The binder covers a largely acidic surface of a fungal nucleoside 2-deoxyribosyltransferase, made up of a helical stretch, the loop leading into it and a second loop near the N-terminus.

Target sequence: MAQTKSQVIYAPSEDAPRGVKSVFLAGTTNKVDPSDWRETLSTSLSGLPVTIYNPYRPDWDSSWREDIDFPPYREQVEWELDKQDKADIVVIYFHPATQAPVSLLELGICARVPGKVIVVCPEGYWKRGNVQIVCKKYEVEMVDNVDALRDAIMKRLPVRS

The binder is an antibody Fv, numbered sequentially along each chain rather than by an antibody scheme. Its residues are marked heavy or light; all others belong to the target.

Starting design: VH: QVKLVQSGAEVKKPGASVKVSCKASGYTFTQHIIAWVRQAPGQGLEWIGEIKPSTGKTNYAQKFQGRATMTADTSTSTVYMELSSLRSEDTAVYYCARRDTKTYAFDVWGQGTTVTVSS VL: DIQMTQSPSSLSASVGDRVTITCQASQDIRDYLNWYQQKPGKAPKLLIYYAKNLQSGVPSRFSGSGSGTDYTFTISSLQPEDIATYYCQQFYSLPMTFGGGTKVEIK

A model of the two together, with the target as the first chain:
């Protein structure tokens, strides 16, 4: 029985998803952290038949205008929205050292679709209580860490053979 | 080779519509935005708008909003641009152009389609 | 919309001459500018992207420079096959806009 590896699609690629399920990695990271939770999760999923949408771009310029009429920025945001709409699962990780205003917006958009979102909101995140209350109201699964994310994603995959 | 091949010349009366096609080959059609640019006789280049074939998402210059309609057919690797309520000042050569994903430049152009609007 | 003012509108020069065309944007466009060549009856052809970078297969006599609002396109030694109209185009802000063009002729 051959093991199917995961597929990682980075922005702005329009590669077709090949996994049996797709997962979008929303949320925030802290630049000073020794490791990126997206990379940690991606590695832990590497042996599973999933497509991972990762919004990371190596060519991202932090000085870019964040305006609707600036093509690089607009196209990145549109890519993220499109892939969040198409993904089976949207993971939102609220890094406690960040304010994460775009992640809060994305929670509001995605929580309306039952079963779609998995949230990690560690202690120390400045709006943790609000996130908890939103997740409770809309029955969004909350988990404590990246290992629990992997487990939650695995439970949503179809049974092998 | 990467190519964009457009439909043939059109002659239209004022008030009519025209639909120009642009067939792509030699690359992965869904990875690139296609723009439409026109050039009236003796004039410069004017950007009409663009379409992202993978999603059908469009952006139009304000001047053409409501008159231009762009669509994409991924099964035939073809984009279409329809311009309605034609006037004599819409007489131009209409180009489709592929936008490079990294440079944002129009690196491949169609041969052009002449549209003549006359009474 | 960002207006692109291109100068001169036309010029005549001899083979071997250095030719300079300027393009001024109505606001800072941060090098988000391309240059195209259009020969009569033909589609435009990309020469320079991102203000200064030569497109693959384009002769090295073509170059671009400038920053902010002021950009320059140079042909270091004009050749007979360079008879064309040249356009700048900004992609800093939608709608994308072109300069009015510079027609280059041989004397």
């Amino acid at each position: 029985m051959a093991q199917t590896k995961s597929q990682v699609i980075y922005a702005p690629s329009e590669d077709a998803p090949r996994g049996v399920k797709s997962v979008f990695l929303a949320g925030t990271t802290n630049k000073v952290d020794p490791s990126d939770w997206r990379e940690t999760l991606s590695t832990s999923l590497s042996g599973l038949p999933v497509t991972i949408y990762n919004p990371y771009r190596p060519d991202w310029d932090s000085s870019w205008r964040e305006d609707i009429d600036f093509p690089p920025y607009r196209e990145q945001v549109e890519w993220e929205l499109d892939k969040q709409d198409k993904a089976d699962i949207v993971v939102i990780y609220f890094h406690p050292a960040t304010q994460a205003p775009v992640s809060l917006l994305e929670l509001g958009i995605c929580a309306r679709v039952p079963g779609k979102v998995i949230v990690v909101c560690p202690e120390g995140y400045w709006k943790r209580g609000n996130v908890q209350i939103v997740c409770k109201k809309y029955e969004v699964e909350m988990v404590d860490n990246v290992d629990a994310l992997r487990d939650a994603i695995m439970k949503r995959l179809p049974v092998r053979s | 080779q990467v190519k964009l091949v457009q439909s043939g010349a059109e002659v239209k009366k004022p008030g009519a519509s025209v639909k120009v096609s642009c067939k792509a080959s030699g690359y992965t059609f869904t990875q690139h935005i296609i723009a439409w640019v026109r050039q009236a006789p003796g004039q410069g280049l004017e950007w009409i708008g663009e379409i992202k074939p993978s999603t059908g998402k469009t952006n139009y210059a304000q001047k053409f909003q409501g008159r231009a309609t762009m669509t994409a057919d991924t099964s035939t690797s073809t984009v279409y641009m329809e311009l309605s309520s034609l006037r004599s000042e819409d007489t131009a050569v209409y180009y489709c152009a592929r936008r490079d994903t990294k440079t944002y430049a129009f690196d491949v152009w169609g041969q052009g389609t002449t549209v003549t609007v006359s009474s | 919309d960002i207006q692109m003012t291109q100068s001169p509108s036309s010029l005549s020069a001899s083979v071997g001459d250095r030719v300079t065309i300027t393009c001024q944007a109505s606001q800072d466009i941060r090098d988000y500018l391309n240059w195209y060549q259009q020969k009569p009856g033909k589609a435009p052809k990309l020469l320079i992207y991102y203000a200064k970078n030569l497109q693959s297969g384009v002769p090295s006599r073509f170059s671009g420079s400038g920053s902010g609002t002021d950009y320059t396109f140079t042909i270091s030694s004009l050749q007979p096959e360079d008879i064309a109209t040249y356009y700048c185009q900004q992609f800093y802000s939608l709608p994308m806009t072109f300069g009015g063009g510079t027609k280059v002729e041989i004397k």

Each candidate mutates the current lead, which at first is this starting design. All structures and binding outcomes here are predicted, not measured.

## Candidate 1

Heavy Gln31 hydrogen-bonds to target Asp15 and the Glu14 backbone, while heavy Tyr104 rests against Pro72. What happens to target engagement with heavy Gln31 to Val and heavy Tyr104 to His?

Prediction: Probably much weaker engagement.

No reliable binding pose emerges. Valine cannot make glutamine's side-chain hydrogen bonds, and histidine offers proline a smaller ring, so either mutation could be responsible.

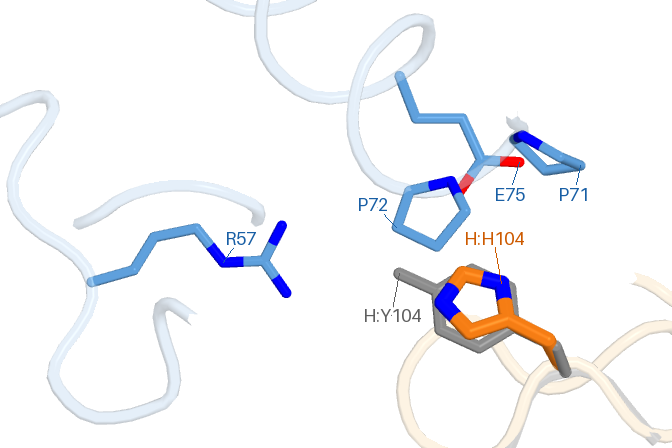
Heavy Tyr104 to His, with the old side chain gray, the new one orange, and target Arg57, Pro71, Pro72 and Glu75 blue. Each close-up shows one of several predicted models, with close polar atoms joined by dashes; the text follows the consensus of the predictions, so the two can differ.

## Candidate 2

Heavy Ser54 hydrogen-bonds to target Glu14, and light Ser93 to Asp69. What's the verdict on heavy Ser54 to Asn with light Ser93 to Asp?

Prediction: Unfavourable, with far weaker binding expected.

The antibody cannot be placed with confidence. The new aspartate may repel target Asp69, and asparagine may fit poorly beside Glu14.

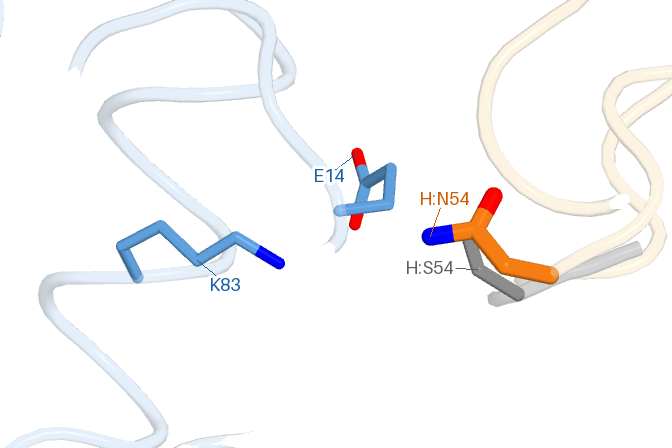
Heavy Ser54 to Asn, with target Glu14 and Lys83.

## Candidate 3

Light Tyr92 lies against target Arg65 and Phe70, its backbone hydrogen-bonding to Arg65, and light Ser93 bonds to Asp69. Does light Tyr92 to Pro with light Ser93 to Tyr improve binding?

Prediction: No, modelled binding gets worse.

Light Tyr93 hydrogen-bonds to Arg65 and touches Asp69, but light Pro92 retains only the Phe70 contact. Proline lacks a backbone NH and restricts loop shape, which may outweigh its neighbour's gains.

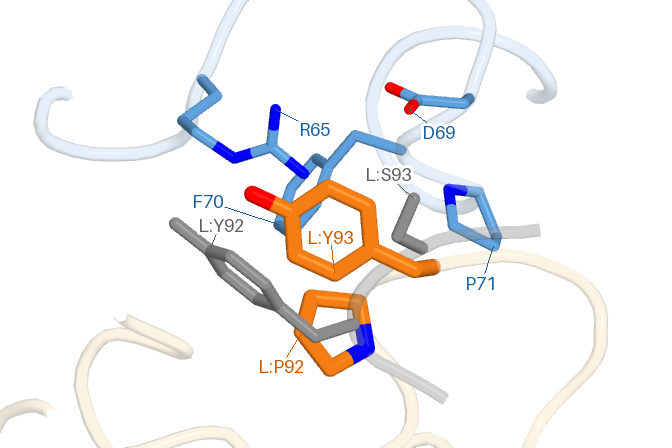
Light Tyr92 to Pro and Ser93 to Tyr, with target Arg65, Asp69, Phe70 and Pro71.

## Candidate 4

Heavy Asn59 hydrogen-bonds to target Arg74, light Tyr32 bonds to Trp64 and touches Phe70, and light Leu94 sits against Asp69 and Pro71. How do heavy Asn59 to Phe, light Tyr32 to Asp and light Leu94 to Asp look for binding?

Prediction: Poor; computed binding deteriorates.

Light Asp94 keeps its position's contacts and adds a salt bridge to Arg74, but heavy Phe59 and light Asp32 hardly reach the target. Losing tyrosine's hold on Trp64 and Phe70 is a plausible cost.

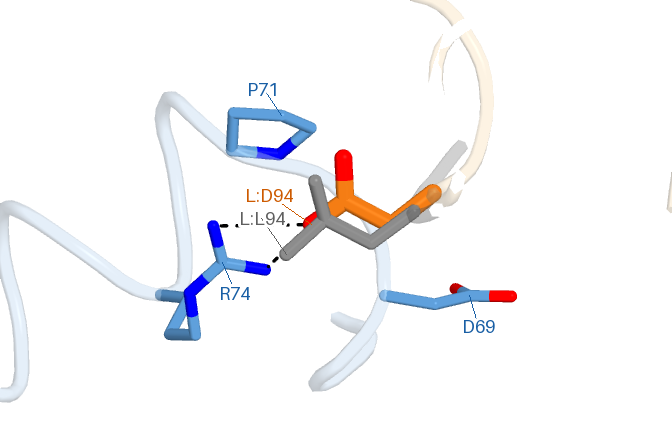
Light Leu94 to Asp, with target Asp69, Pro71 and Arg74.

## Candidate 5

Heavy Asn59 hydrogen-bonds to target Arg74, and light Arg30 to Ser63. Would you regret ordering heavy Asn59 to Ser with light Arg30 to Thr?

Prediction: Not really; predicted binding is about the same.

Both shorter side chains lose those bonds, while light Tyr92 gains one to Arg65. The lost bonds seem dispensable or compensated. The starting design remains the current lead.

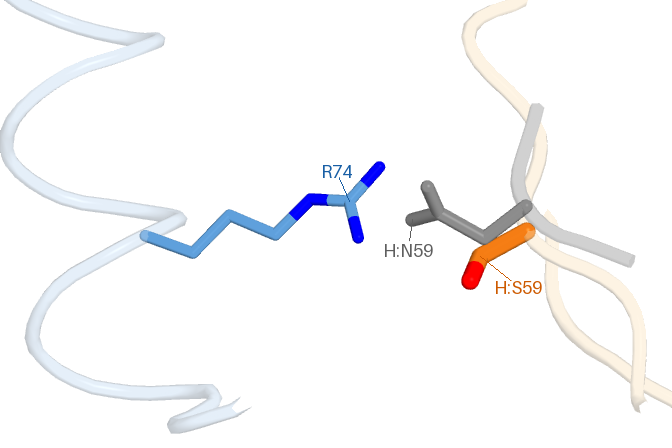
Heavy Asn59 to Ser, with target Arg74.

## Candidate 6

Heavy Tyr104 contacts target Pro72, and light Ser93 bonds to Asp69. What consequence would you predict for heavy Tyr104 to Ile with light Ser93 to Arg?

Prediction: Probably much weaker engagement.

Heavy Ile104 still meets Pro72. Light Arg93 forms a salt bridge with Asp69 but approaches the positive Arg65, and light Tyr32 and Tyr92 lose contacts with Trp64 and Phe70, respectively. Repulsion or the missing aromatic ring could explain the drop.

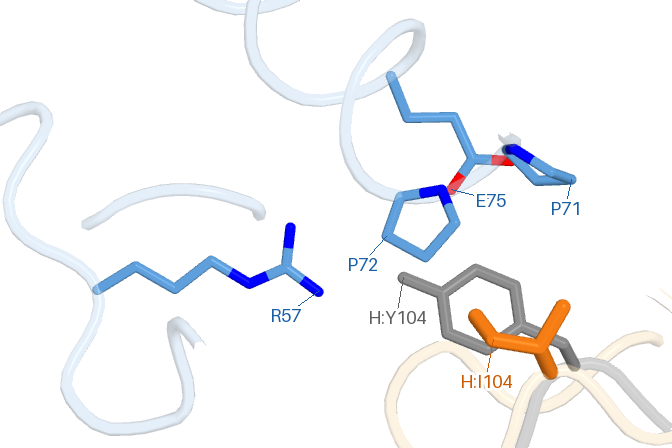
Heavy Tyr104 to Ile, with target Arg57, Pro71, Pro72 and Glu75.

## Candidate 7

Light Tyr32 and Ser93 hydrogen-bond to target Trp64 and Asp69, respectively, while light Phe91 grazes Pro71. What's the verdict on light Tyr32 to Phe, light Phe91 to Tyr and light Ser93 to Asp?

Prediction: Unfavourable, with far weaker modelled binding.

There is no dependable pose to inspect. Phenylalanine lacks tyrosine's hydrogen-bonding hydroxyl, and aspartate again puts negative charge near Asp69, but neither suspect is tested alone.

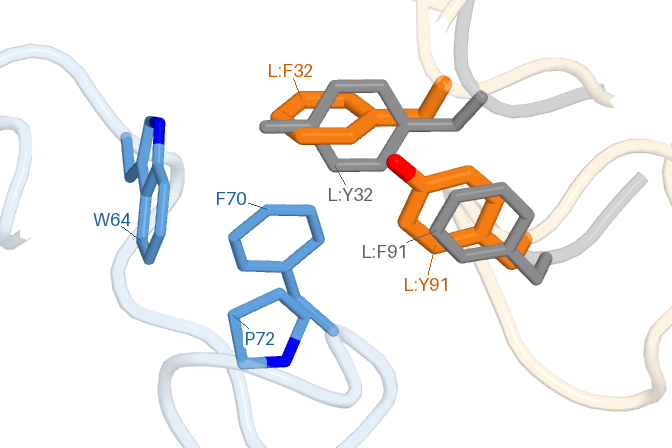
Light Tyr32 to Phe and Phe91 to Tyr, with target Trp64, Phe70 and Pro72.

## Candidate 8

Heavy Gln31 bonds to target Glu14 and Asp15, and heavy Ile33 leans on Glu75. Does heavy Gln31 to Ser with heavy Ile33 to Ala improve binding?

Prediction: No, the computed effect is roughly neutral.

Neither small residue keeps a stable contact, but heavy Lys52 gains a salt bridge and heavy Tyr104 a hydrogen bond to Glu75, perhaps compensating. Neither mutation is kept.

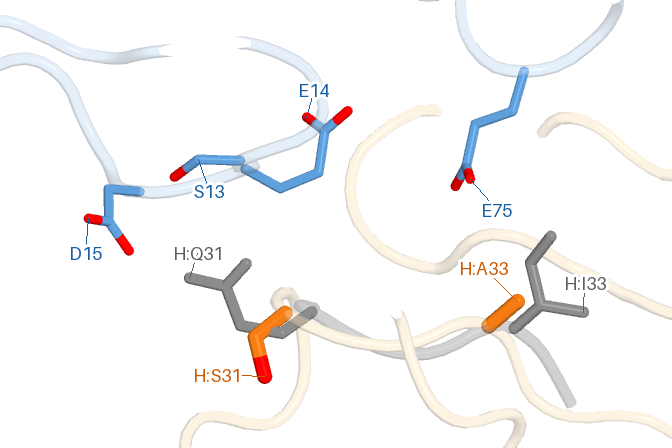
Heavy Gln31 to Ser and Ile33 to Ala, with target Ser13, Glu14, Asp15 and Glu75.

## Candidate 9

Heavy Thr55 only skims target Asp82 and Lys86. Heavy Lys57 forms a salt bridge with Glu78 but lies near the positive Arg74. How do heavy Thr55 to Met and heavy Lys57 to Thr look?

Prediction: Promising; modelled binding improves.

Heavy Met55 lies along Glu78 and Asp82, while heavy Thr57 scarcely reaches Glu78. Better packing on the helix and less repulsion from Arg74 may together outweigh the lost salt bridge. Both mutations enter the current lead.

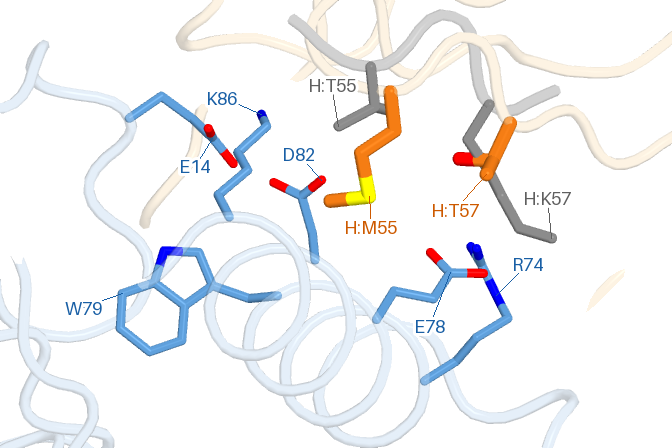
Heavy Thr55 to Met and Lys57 to Thr, with target Arg74, Glu78, Trp79, Asp82 and Lys86.

## Candidate 10

Heavy Met55 covers target Glu78 and Asp82, and heavy Arg99 forms a salt bridge with Glu75. Would you regret ordering heavy Met55 to Lys with heavy Arg99 to Glu?

Prediction: Probably; expected binding gets far worse.

No trustworthy pose is found. Reversing the charge at heavy 99 likely turns attraction to Glu75 into repulsion, though losing methionine may also matter.

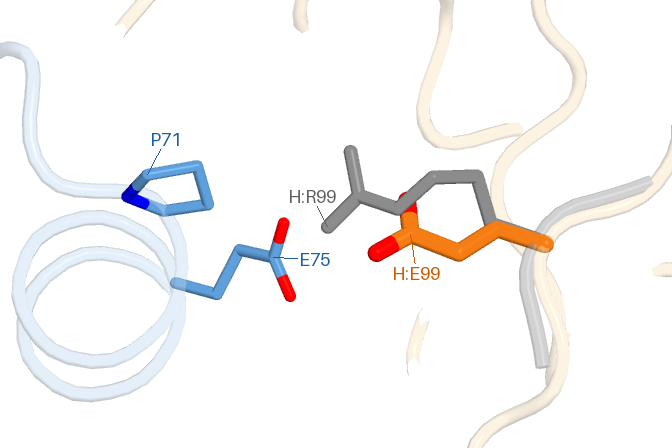
Heavy Arg99 to Glu, laid onto the earlier design's pose, with target Pro71 and Glu75.

## Candidate 11

In the current lead, light Arg30 only brushes target Ser63, as light Phe91 does Pro71. What happens to engagement with light Arg30 to Ser and light Phe91 to Leu?

Prediction: Probably weaker engagement.

Light Ser30 makes no lasting contact, and light Leu91 just grazes Phe70 and Pro71. These small contact changes do not explain the decline.

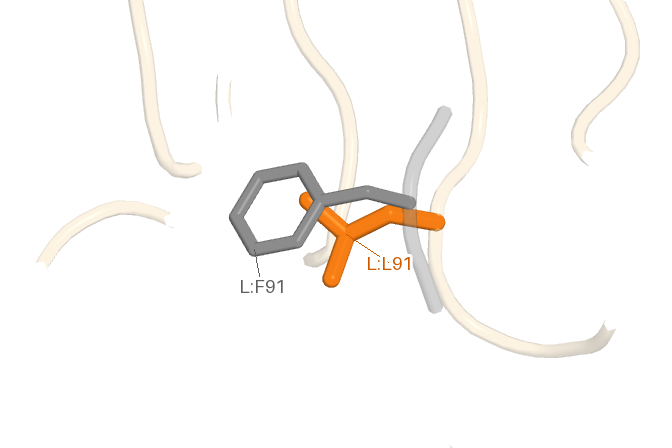
Light Phe91 to Leu, with no target residue close enough to draw.

## Candidate 12

Heavy His32 has no stable target contact, heavy Ile33 rests on Glu75, and heavy Thr57 hardly reaches Glu78. What's the verdict on heavy His32 to Tyr, heavy Ile33 to Tyr and heavy Thr57 to Asn?

Prediction: Favourable; computed binding improves.

Heavy Tyr32 stays off the target, heavy Tyr33 keeps the Glu75 contact, and heavy Asn57 hydrogen-bonds to Glu78. Heavy Met55 also reaches Trp79, and heavy Tyr104 reaches Glu75. A neutral amide may suit Glu78 without repelling Arg74, but the credit cannot be divided. All three mutations carry forward.

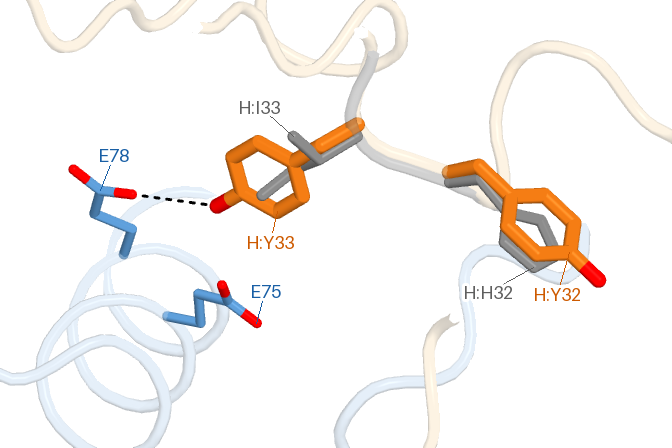
Heavy Ile33 to Tyr and His32 to Tyr, with target Glu75 and Glu78.

## Candidate 13

Heavy Tyr33 contacts target Glu75, heavy Met55 spans Glu78, Trp79 and Asp82, and heavy Asn57 bonds to Glu78. Do heavy Tyr33 to Ile, heavy Met55 to Thr and heavy Asn57 to Lys improve binding?

Prediction: No, predicted binding worsens.

Heavy Ile33 still meets Glu75, but heavy Thr55 touches only Asp82 and heavy Lys57 finds no steady partner. These reversions leave heavy Tyr32 as the only change from the start, suggesting that it cannot supply the gains alone. The current lead stands.

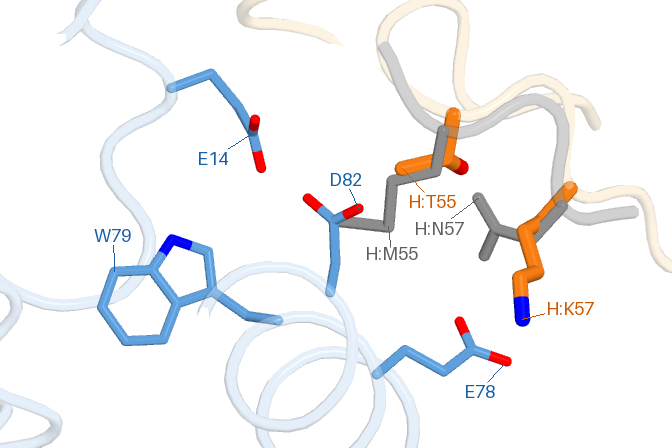
Heavy Met55 to Thr and Asn57 to Lys, with target Glu14, Glu78, Trp79 and Asp82.

## Candidate 14

Heavy Asn59 touches and hydrogen-bonds to target Arg74, and light Ser93 bonds to Asp69. How do heavy Asn59 to Tyr and light Ser93 to Phe look?

Prediction: Promising; binding is expected to improve.

Heavy Tyr59 lies against Arg74 and light Phe93 against Arg65. Heavy Glu50 gains a salt bridge to Arg74, although heavy Arg99 now sits near that like charge. Aromatic rings pair well with arginine's flat, charged group, which may repay the lost hydrogen bonds. Both mutations are kept.

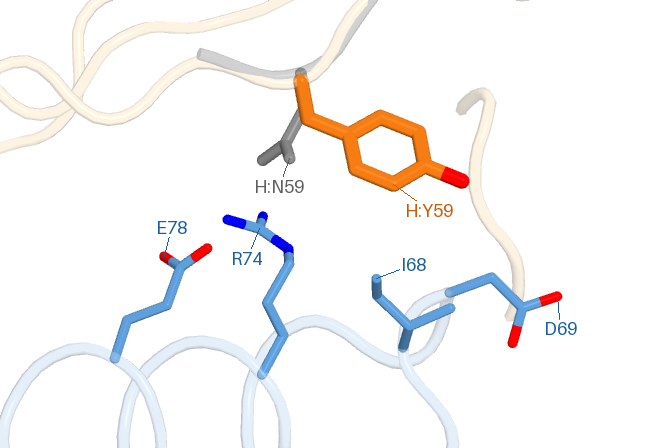
Heavy Asn59 to Tyr, with target Ile68, Asp69, Arg74 and Glu78.

## What this target wants

Candidate 14 is the best design overall, with predicted binding far better than the start. It carries heavy Tyr32, Tyr33, Met55, Asn57 and Tyr59, plus light Phe93.

Final design: VH: QVKLVQSGAEVKKPGASVKVSCKASGYTFTQYYIAWVRQAPGQGLEWIGEIKPSMGNTYYAQKFQGRATMTADTSTSTVYMELSSLRSEDTAVYYCARRDTKTYAFDVWGQGTTVTVSS VL: DIQMTQSPSSLSASVGDRVTITCQASQDIRDYLNWYQQKPGKAPKLLIYYAKNLQSGVPSRFSGSGSGTDYTFTISSLQPEDIATYYCQQFYFLPMTFGGGTKVEIK

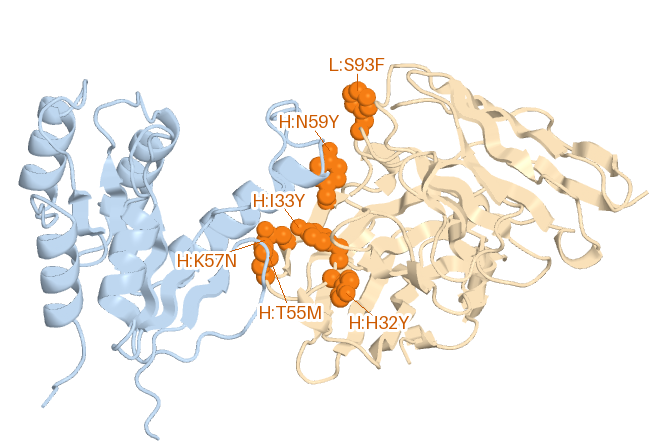
The final complex, with the target pale blue, the binder pale orange and side chains that differ from the start as orange spheres.

Although this surface is highly charged, the predictions favour adding uncharged side chains that pack against it. Along the target helix, they favour tyrosine at heavy 33 against Glu75, methionine at heavy 55 across Glu78 and Asp82, and asparagine at heavy 57 beside Glu78. For target Arg74 and Arg65, they favour the rings of heavy Tyr59 and light Phe93. These preferences come from combinations, and similar rings also appear in candidates that fare worse.

The predictions also favour retaining polar heavy Lys52 and Ser54 at Glu14, aromatic heavy Tyr104 over Pro71 and Pro72, and light Tyr32, Tyr92 and Leu94 along the stretch from Trp64 to Pro71, where backbone hydrogen bonds join the packing. Heavy Gln31 contacts the target but appears replaceable.

They disfavour combinations that put a charge at light 93, proline at light 92 or glutamate at heavy 99, or that remove the tyrosine at heavy 104 or light 32.